# Nanobody variants against a polymerase nucleotidyl transferase domain-containing protein

The target was a polymerase nucleotidyl transferase domain-containing protein from the Bacteroidota/Chlorobiota group.

Target sequence: MITPQQENIIRKITHRVRPTLVGIFGSYARGEENESSDLDILIDFEMKVDLLELIGMEQELSELLGIKVDLISLRSVNRSLKPYIESDLIRII

Starting nanobody, numbered sequentially along the chain: QLQLVESGGGLVQAGGSMRLSCAASRNIIDYHMGWHRQAPGKQRELVAKISRRIPQYADSVKGRFTISRDNTKNTVYLQMNSLKVEDTAVYYCAARQSYSNYDYWGQGTQVTVSS

Predicted starting complex, target first:
Amino acid sequence: MITPQQENIIRKITHRVRPTLVGIFGSYARGEENESSDLDILIDFEMKVDLLELIGMEQELSELLGIKVDLISLRSVNRSLKPYIESDLIRII
Amino acid sequence: QLQLVESGGGLVQAGGSMRLSCAASRNIIDYHMGWHRQAPGKQRELVAKISRRIPQYADSVKGRFTISRDNTKNTVYLQMNSLKVEDTAVYYCAARQSYSNYDYWGQGTQVTVSS
């Protein structure tokens, strides 16, 4: 699980793409994380943001949080994976 | 240090398929892996990335390309289907070692799609 301070960092950094959805999923959402776990963040937005630009945001989040972040753009995943991601989702935005 | 070697490139007709492989010199389980490409006169672009098992794709290849990883073989794959002439490029395998960096790149493999 993430702290309120970590949640604020995520909210502040992701806001620059005016997201319509930001949430966490995976082990951090289920309370099953360990020190080697990635923080899985789902994001969606209406702006045009290419995959390389999202990696820049992912790296910034990882540095600020001290956790390896995996930033997943909803529009960049194959359609078949969306239900699995959304079933665990804890929304921040 | 992590070393990456791409293979599987070559010449293929439009509409065809090709599979690229990227062999890593050591365990890649903690790395985010990706495939980039650079066409003549163009900037290098990320076409696919995979963290643990969640692949993500650029719009230009989504539905046609599939990235996968086999951590037991320390290998990443790019299956390219329905190839187009505009997919012609040098394809590079890359790895992100830490939270902040792509630190490791292969030397690249040429993919040429003829009409």

All structures and outcomes were predicted rather than measured, and real binding may differ.

## CDR contacts around target Asp38, Lys68 and Ser76

Trial 1 made Y99G in CDR3. Binder Tyr99 had rested against target Ser62, Gly66, Ile67 and Lys68 and hydrogen-bonded to the Gly66 backbone. With glycine swapped in, the nanobody ended up a weaker predicted binder, and the start remained the running best. The variant could not be placed reliably, but lost ring packing and a looser loop were plausible causes.

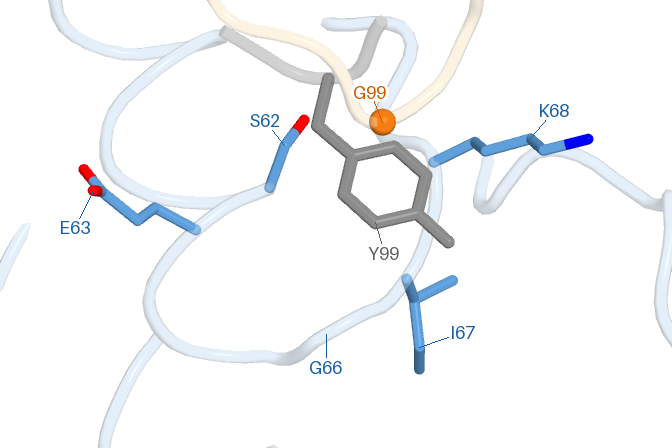
Y99G near target Ser62, Gly66 and Lys68, with the old side chain gray, the new residue orange and target residues blue. Here and below, any dashes link polar atoms that lie close in one sampled model; the discussion ignores those that don't recur across predictions.

Trial 2 made R52G in CDR2, where binder Arg52 formed a salt bridge with target Asp38 and a hydrogen bond to the Ser36 backbone. Against the running best, predicted binding was far worse. No dependable complex emerged, though glycine has no side chain to supply either interaction.

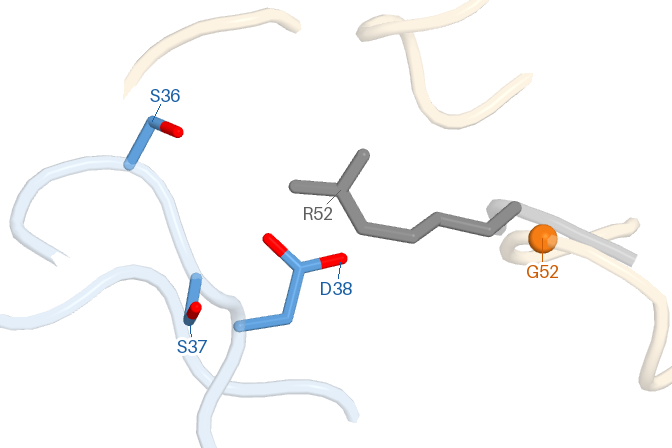
R52G beside target Ser36, Ser37 and Asp38.

Trial 3 made Q56L in CDR2. Binder Gln56 lay against target Leu51, Ile72 and Ser76 and hydrogen-bonded to the backbones of Leu71 and Ser73. With leucine there, affinity was expected to fall sharply. The new contacts were uncertain, but leucine is similar in size and lacks the amide, suggesting that the hydrogen bonds mattered.

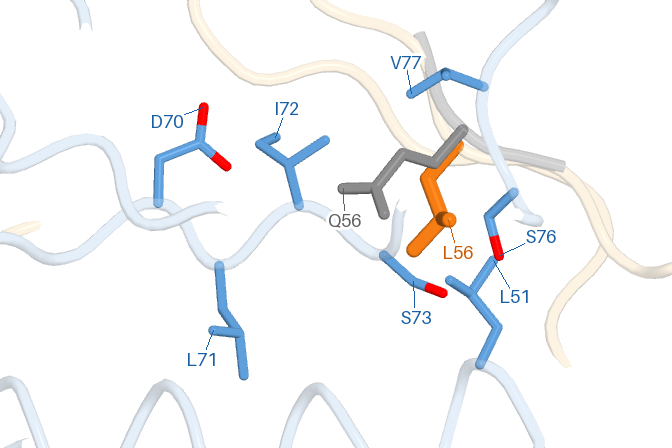
Q56L overlaid on the earlier pose, with target Leu71, Ile72 and Ser73.

Trial 4 combined R52K+Y57R in CDR2. Binder Arg52 had engaged target Ser36 and Asp38, while binder Tyr57 touched target Asn78 and shared a backbone-to-backbone hydrogen bond with Ser76. Once both edits were made, the modelled interaction was weakened. The binding geometry was unresolved, and the loss could not be assigned to either edit.

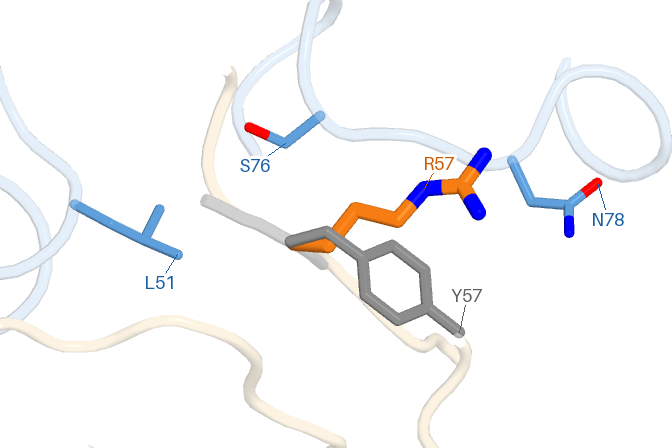
Y57R with target Leu51, Ser76 and Asn78.

Trial 5 paired H32V+Y57L, changing binder Tyr57 along with His32 of CDR1, which hydrogen-bonded to target Asp38 and leaned on Lys68 and Asp70. The prediction pointed to a large loss in affinity. It gave no trustworthy arrangement of the chains. Valine may have suited this charged patch poorly, although the edit at position 57 could also have contributed.

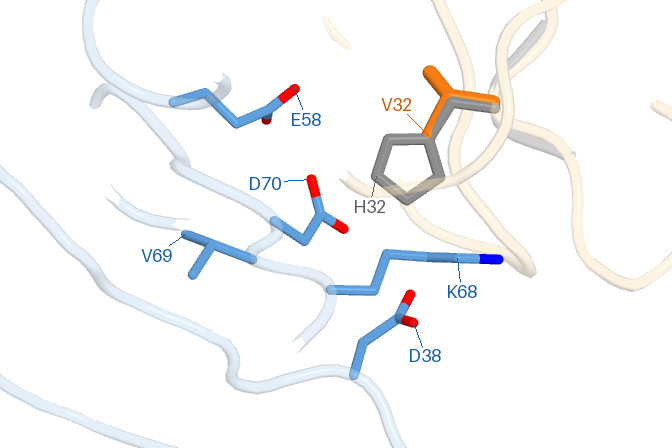
H32V overlaid on the earlier pose, with target Asp38, Lys68 and Asp70.

Trial 6, H32I+N101T, replaced the same histidine and CDR3 Asn101, which only grazed target Gln59. With these swapped in, the nanobody ended up a far weaker predicted binder. Its contacts could not be established. Losing the polar histidine seemed the likelier cause, given its larger role, but neither edit was tested alone.

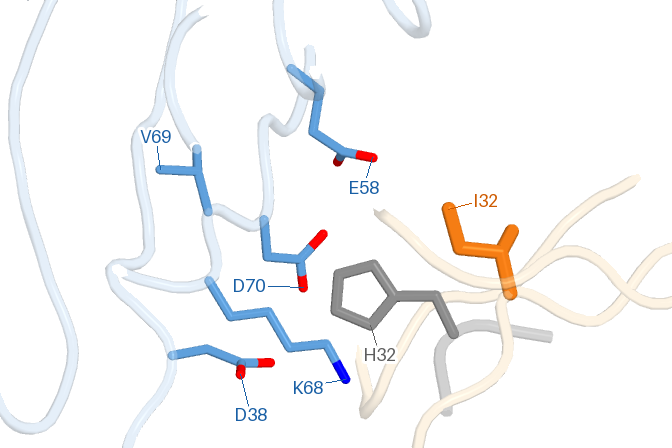
H32I among target Asp38, Glu58, Lys68 and Asp70.

Trial 7 made Q56W+Y99Q, removing the binder amide that bonded to target Leu71 and Ser73 and the ring that lay near target Gly66 and Lys68. Relative to the running best, the computed result was far worse. No reliable binding mode was found. Tryptophan may have fitted poorly in the amide's place, and glutamine may have packed less well than tyrosine.

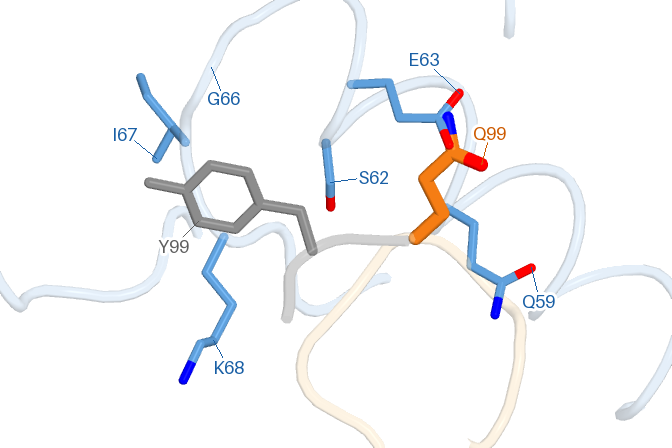
Y99Q overlaid on the earlier pose, with target Ser62, Gly66 and Lys68.

## CDR3 and the target helix bearing Ile55 and Glu58

Trial 8 made R96N, still on the starting design. Binder Arg96 formed a salt bridge with target Glu58, pressed against Glu58 and Gln59, and hydrogen-bonded to the Val69 backbone. With asparagine there, affinity was expected to hold about steady, and the edit was not kept.

Asn96 made no consistent contact, but binder His32 gained a hydrogen bond to target Glu58, binder Arg53 a salt bridge with target Asp40, and framework Leu46 a contact with target Leu52. These gains may have offset the missing arginine and some lost packing by binder His32 and Tyr102.

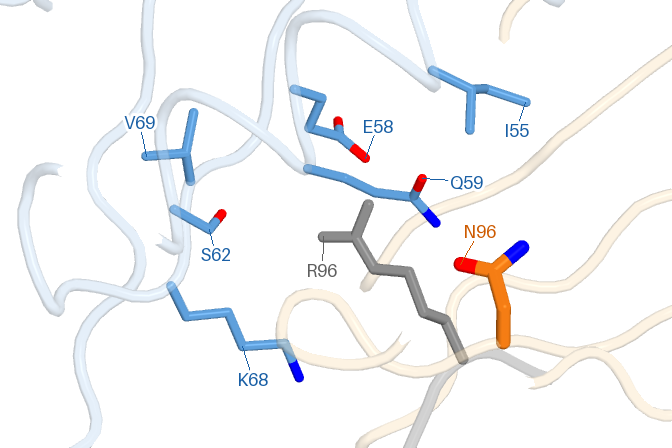
R96N with target Glu58, Gln59 and Val69.

Trial 9 combined R96K+Y102F, changing that arginine and CDR3 Tyr102, which touched target Ile55. Once the pair was introduced, the predicted interaction was greatly strengthened, and this design became the running best.

Binder Lys96 kept the salt bridge with target Glu58 and lay against Ile55, while binder Phe102 had no persistent contact. Binder Leu46 traded target Ile55 for Leu52, and binder Tyr99 lost its packing with target Ser62 and its bond to Gly66. Lysine may have suited the helix by offering both a charge and a slim hydrocarbon stem, although the two edits were not separated.

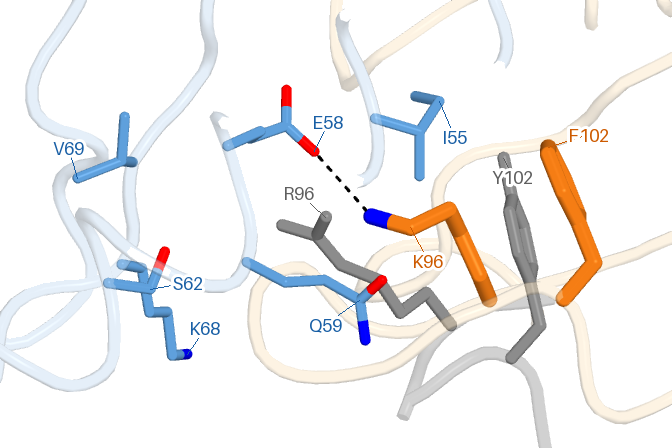
R96K+Y102F with target Ile55, Glu58 and Gln59.

## The acidic patch at target Asp38, Asp40 and Asp70

Trial 10 applied R52T+K96R to the new running best. In that model, binder Arg52 no longer paired with target Asp38 and sat near the like charge of Lys68, while binder Lys96 met target Ile55 and Glu58. The prediction indicated a large loss in affinity.

Binder Thr52 touched target Asp38 and Asp70 and hydrogen-bonded to Asp70, and Arg96 kept the lysine's partners. These contacts did not explain the loss, though removing a positive charge near the aspartates or undoing the lysine edit may have played a part.

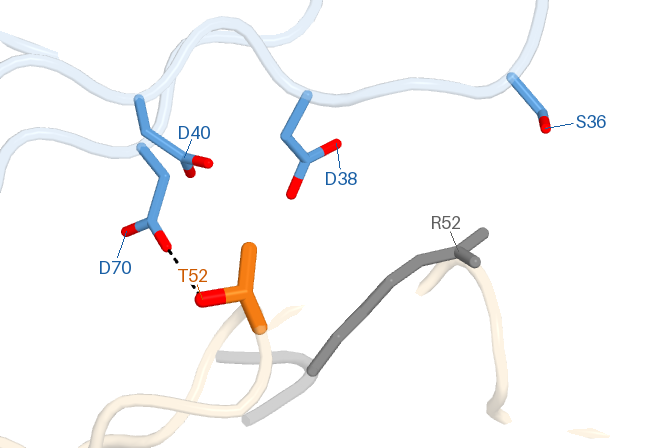
R52T with target Ser36, Asp38 and Asp70.

Trial 11 made R53F+Y57V in CDR2. Binder Arg53 formed a salt bridge with target Asp40 and both touched and hydrogen-bonded to Tyr84, while binder Tyr57 shared its backbone bond with target Ser76. Swapping in the pair gave a far weaker predicted binder. Its position on the target was uncertain. Phenylalanine could not replace the salt bridge, but valine's share of the loss was unknown.

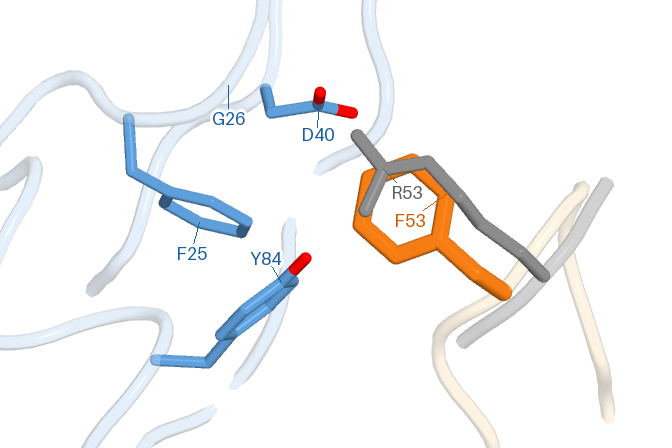
R53F near target Phe25, Asp40 and Tyr84.

Trial 12, K49N+R53Y, changed the same arginine and CDR2 Lys49, which bridged target Glu58 and Asp70 and rested on Ile55. Compared with the running best, modelled binding was far worse. Binder Asn49 only brushed target Leu51 and Ile55, and binder Tyr53 found no stable partner. Removing two positive charges from this acidic surface probably outweighed a restored salt bridge between binder Arg52 and target Asp38.

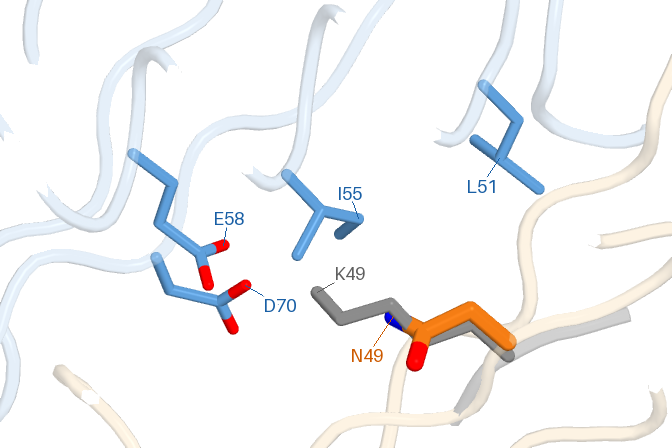
K49N with target Ile55, Glu58 and Asp70.

Trial 13 made H32N, where the binder's histidine lay against target Asp70. With asparagine there, affinity was expected to fall. Asn32 scarcely reached target Glu58, and binder Lys49 lost its salt bridge to target Asp70, although binder Arg52 and Tyr99 gained contacts. The histidine ring may have helped organize the site around that aspartate.

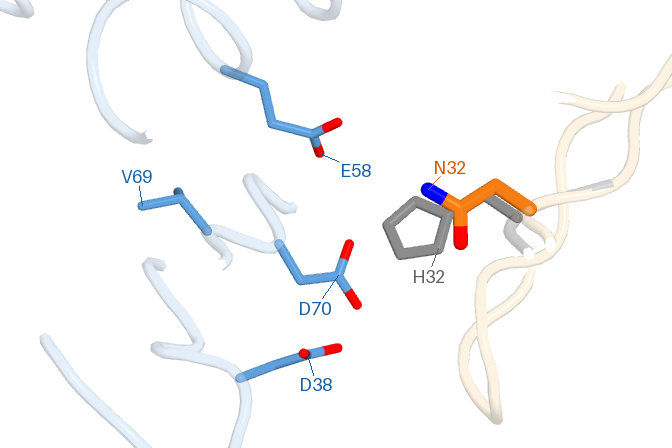
H32N with target Asp38, Glu58 and Asp70.

## Loops near target Gln59 and Lys68

Trial 14 made N101S at a CDR3 position that only skimmed target Ile55 and Gln59. Once it was made, the predicted interaction was essentially preserved, and the running best was unchanged. Ser101 lightly touched target Gln59, consistent with a peripheral position that tolerated another small polar residue.

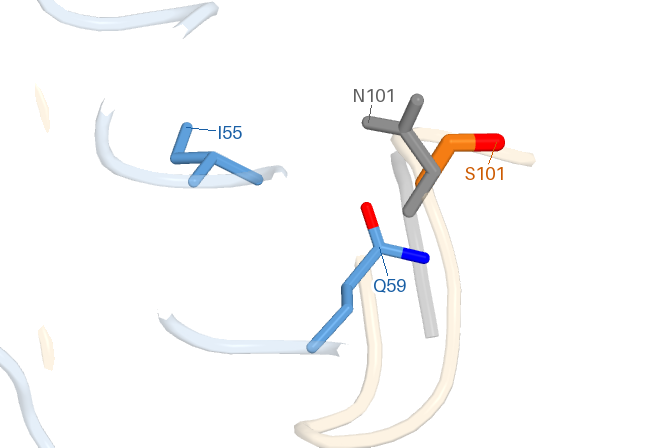
N101S beside target Ile55 and Gln59.

Trial 15 made R52K alone, replacing the binder arginine that sat near the positive charge of target Lys68. The prediction pointed to a gain in affinity, and the edit joined R96K+Y102F in the running best.

Binder Lys52 packed against target Asp38, formed a salt bridge with it and hydrogen-bonded to the Ser36 backbone. Target Lys68 remained close, so the gain probably came from added attraction more than from relief of repulsion. This also cast suspicion on Y57R in trial 4, although that trial used a different parent design.

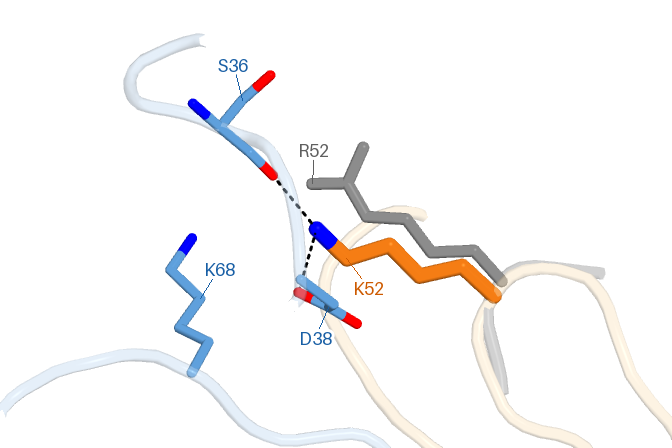
R52K with target Ser36, Asp38 and Lys68.

Trial 16 made S98Y in CDR3. Binder Ser98 touched target Lys68 and hydrogen-bonded through its own backbone to target Ser62. With tyrosine swapped in, the nanobody ended up a weaker predicted binder. Tyr98 lay against target Asp38 and Lys68 and hydrogen-bonded to Asp38, but the Ser62 bond disappeared, as did the bridge from binder Lys49 to target Asp70. Accommodating the ring may have cost more than it added.

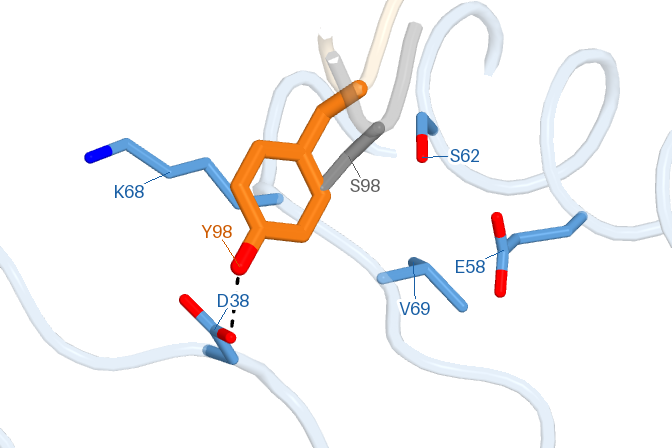
S98Y with target Asp38, Ser62 and Lys68.

## CDR2 along the target strand from Leu71 to Ser73

Trial 17 made Q56E. Binder Gln56 still bonded to the backbones of target Leu71 and Ser73 and touched Ile72 and Ser76. Against the running best, computed binding was far worse. The complex could not be modelled with confidence. Glutamate has nearly the same shape but no side-chain hydrogen-bond donor, and its charge was probably unwelcome against the strand.

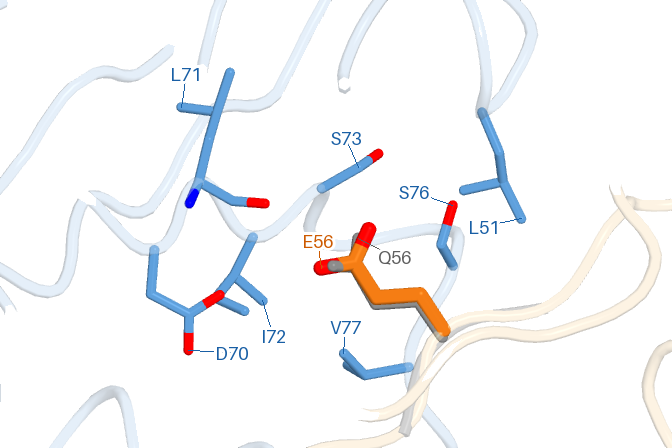
Q56E overlaid on the earlier pose, with target Leu71, Ser73 and Ser76.

Trial 18 made I54R, where binder Ile54 nestled against target Phe25 and Ile72. With arginine there, affinity was expected to drop steeply. No convincing placement resulted, but putting a long, charged side chain on a hydrophobic patch was a likely cause.

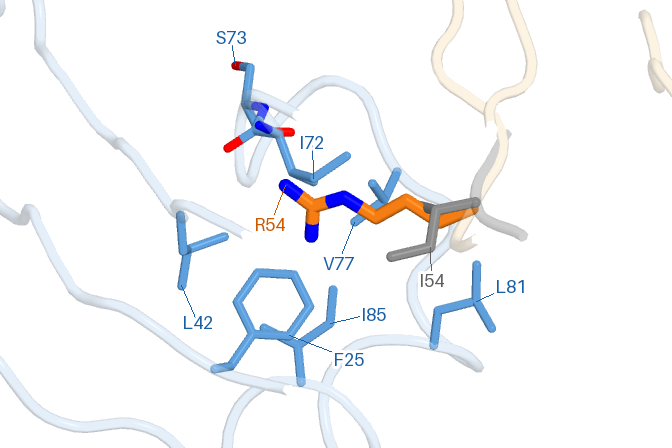
I54R overlaid on the earlier pose, with target Phe25, Ile72 and Leu81.

Trial 19 applied Q56L to the current running best, again removing the amide that bonded to target Leu71 and Ser73. Once it was made, the predicted interaction was severely undermined. As in trial 3, the geometry was unresolved, and the edits retained elsewhere apparently could not compensate for the missing amide.

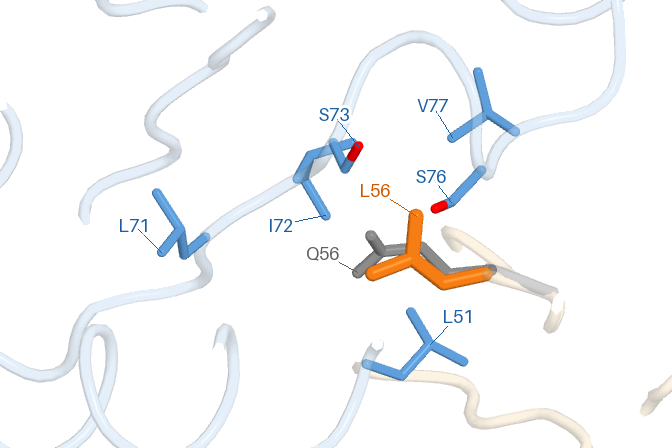
Q56L overlaid on the earlier pose, with target Leu51, Leu71 and Ser73.

## The whole interface

The best design overall carried R52K+R96K+Y102F. It was predicted to bind far better than the start, with moderate confidence in the modelled interface.

Final sequence: QLQLVESGGGLVQAGGSMRLSCAASRNIIDYHMGWHRQAPGKQRELVAKISKRIPQYADSVKGRFTISRDNTKNTVYLQMNSLKVEDTAVYYCAAKQSYSNFDYWGQGTQVTVSS

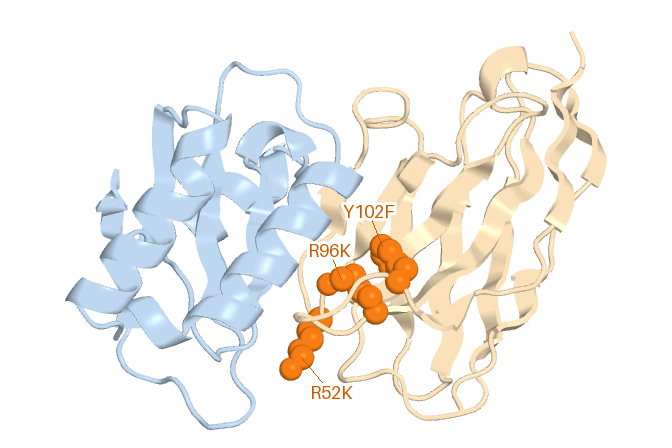
The final complex, with the target pale blue, the binder pale orange and the side chains that differ from the start as orange spheres.

The predictions favored positive binder side chains facing the target's acidic residues: Lys49 at Glu58 and Asp70, Lys52 at Asp38, Arg53 at Asp40, and Lys96 at Glu58. Lysine outperformed arginine at position 52 as a single edit. At position 96, its advantage appeared only together with Phe102, which touched target Ile55 in the final model.

They also favored a glutamine amide at binder position 56 for the target's strand backbone, a hydrophobic side chain at 54 for target Phe25 and Ile72, histidine at 32, a small residue at 98 and tyrosine at 99. Position 101 accepted asparagine or serine. Keeping binder Tyr57 was the cautious choice, since every replacement fared worse but always accompanied another edit.

The predictions disfavored replacing binder Gln56, putting a positive charge at position 54, adding bulk at 98 and stripping positive charges from CDR2.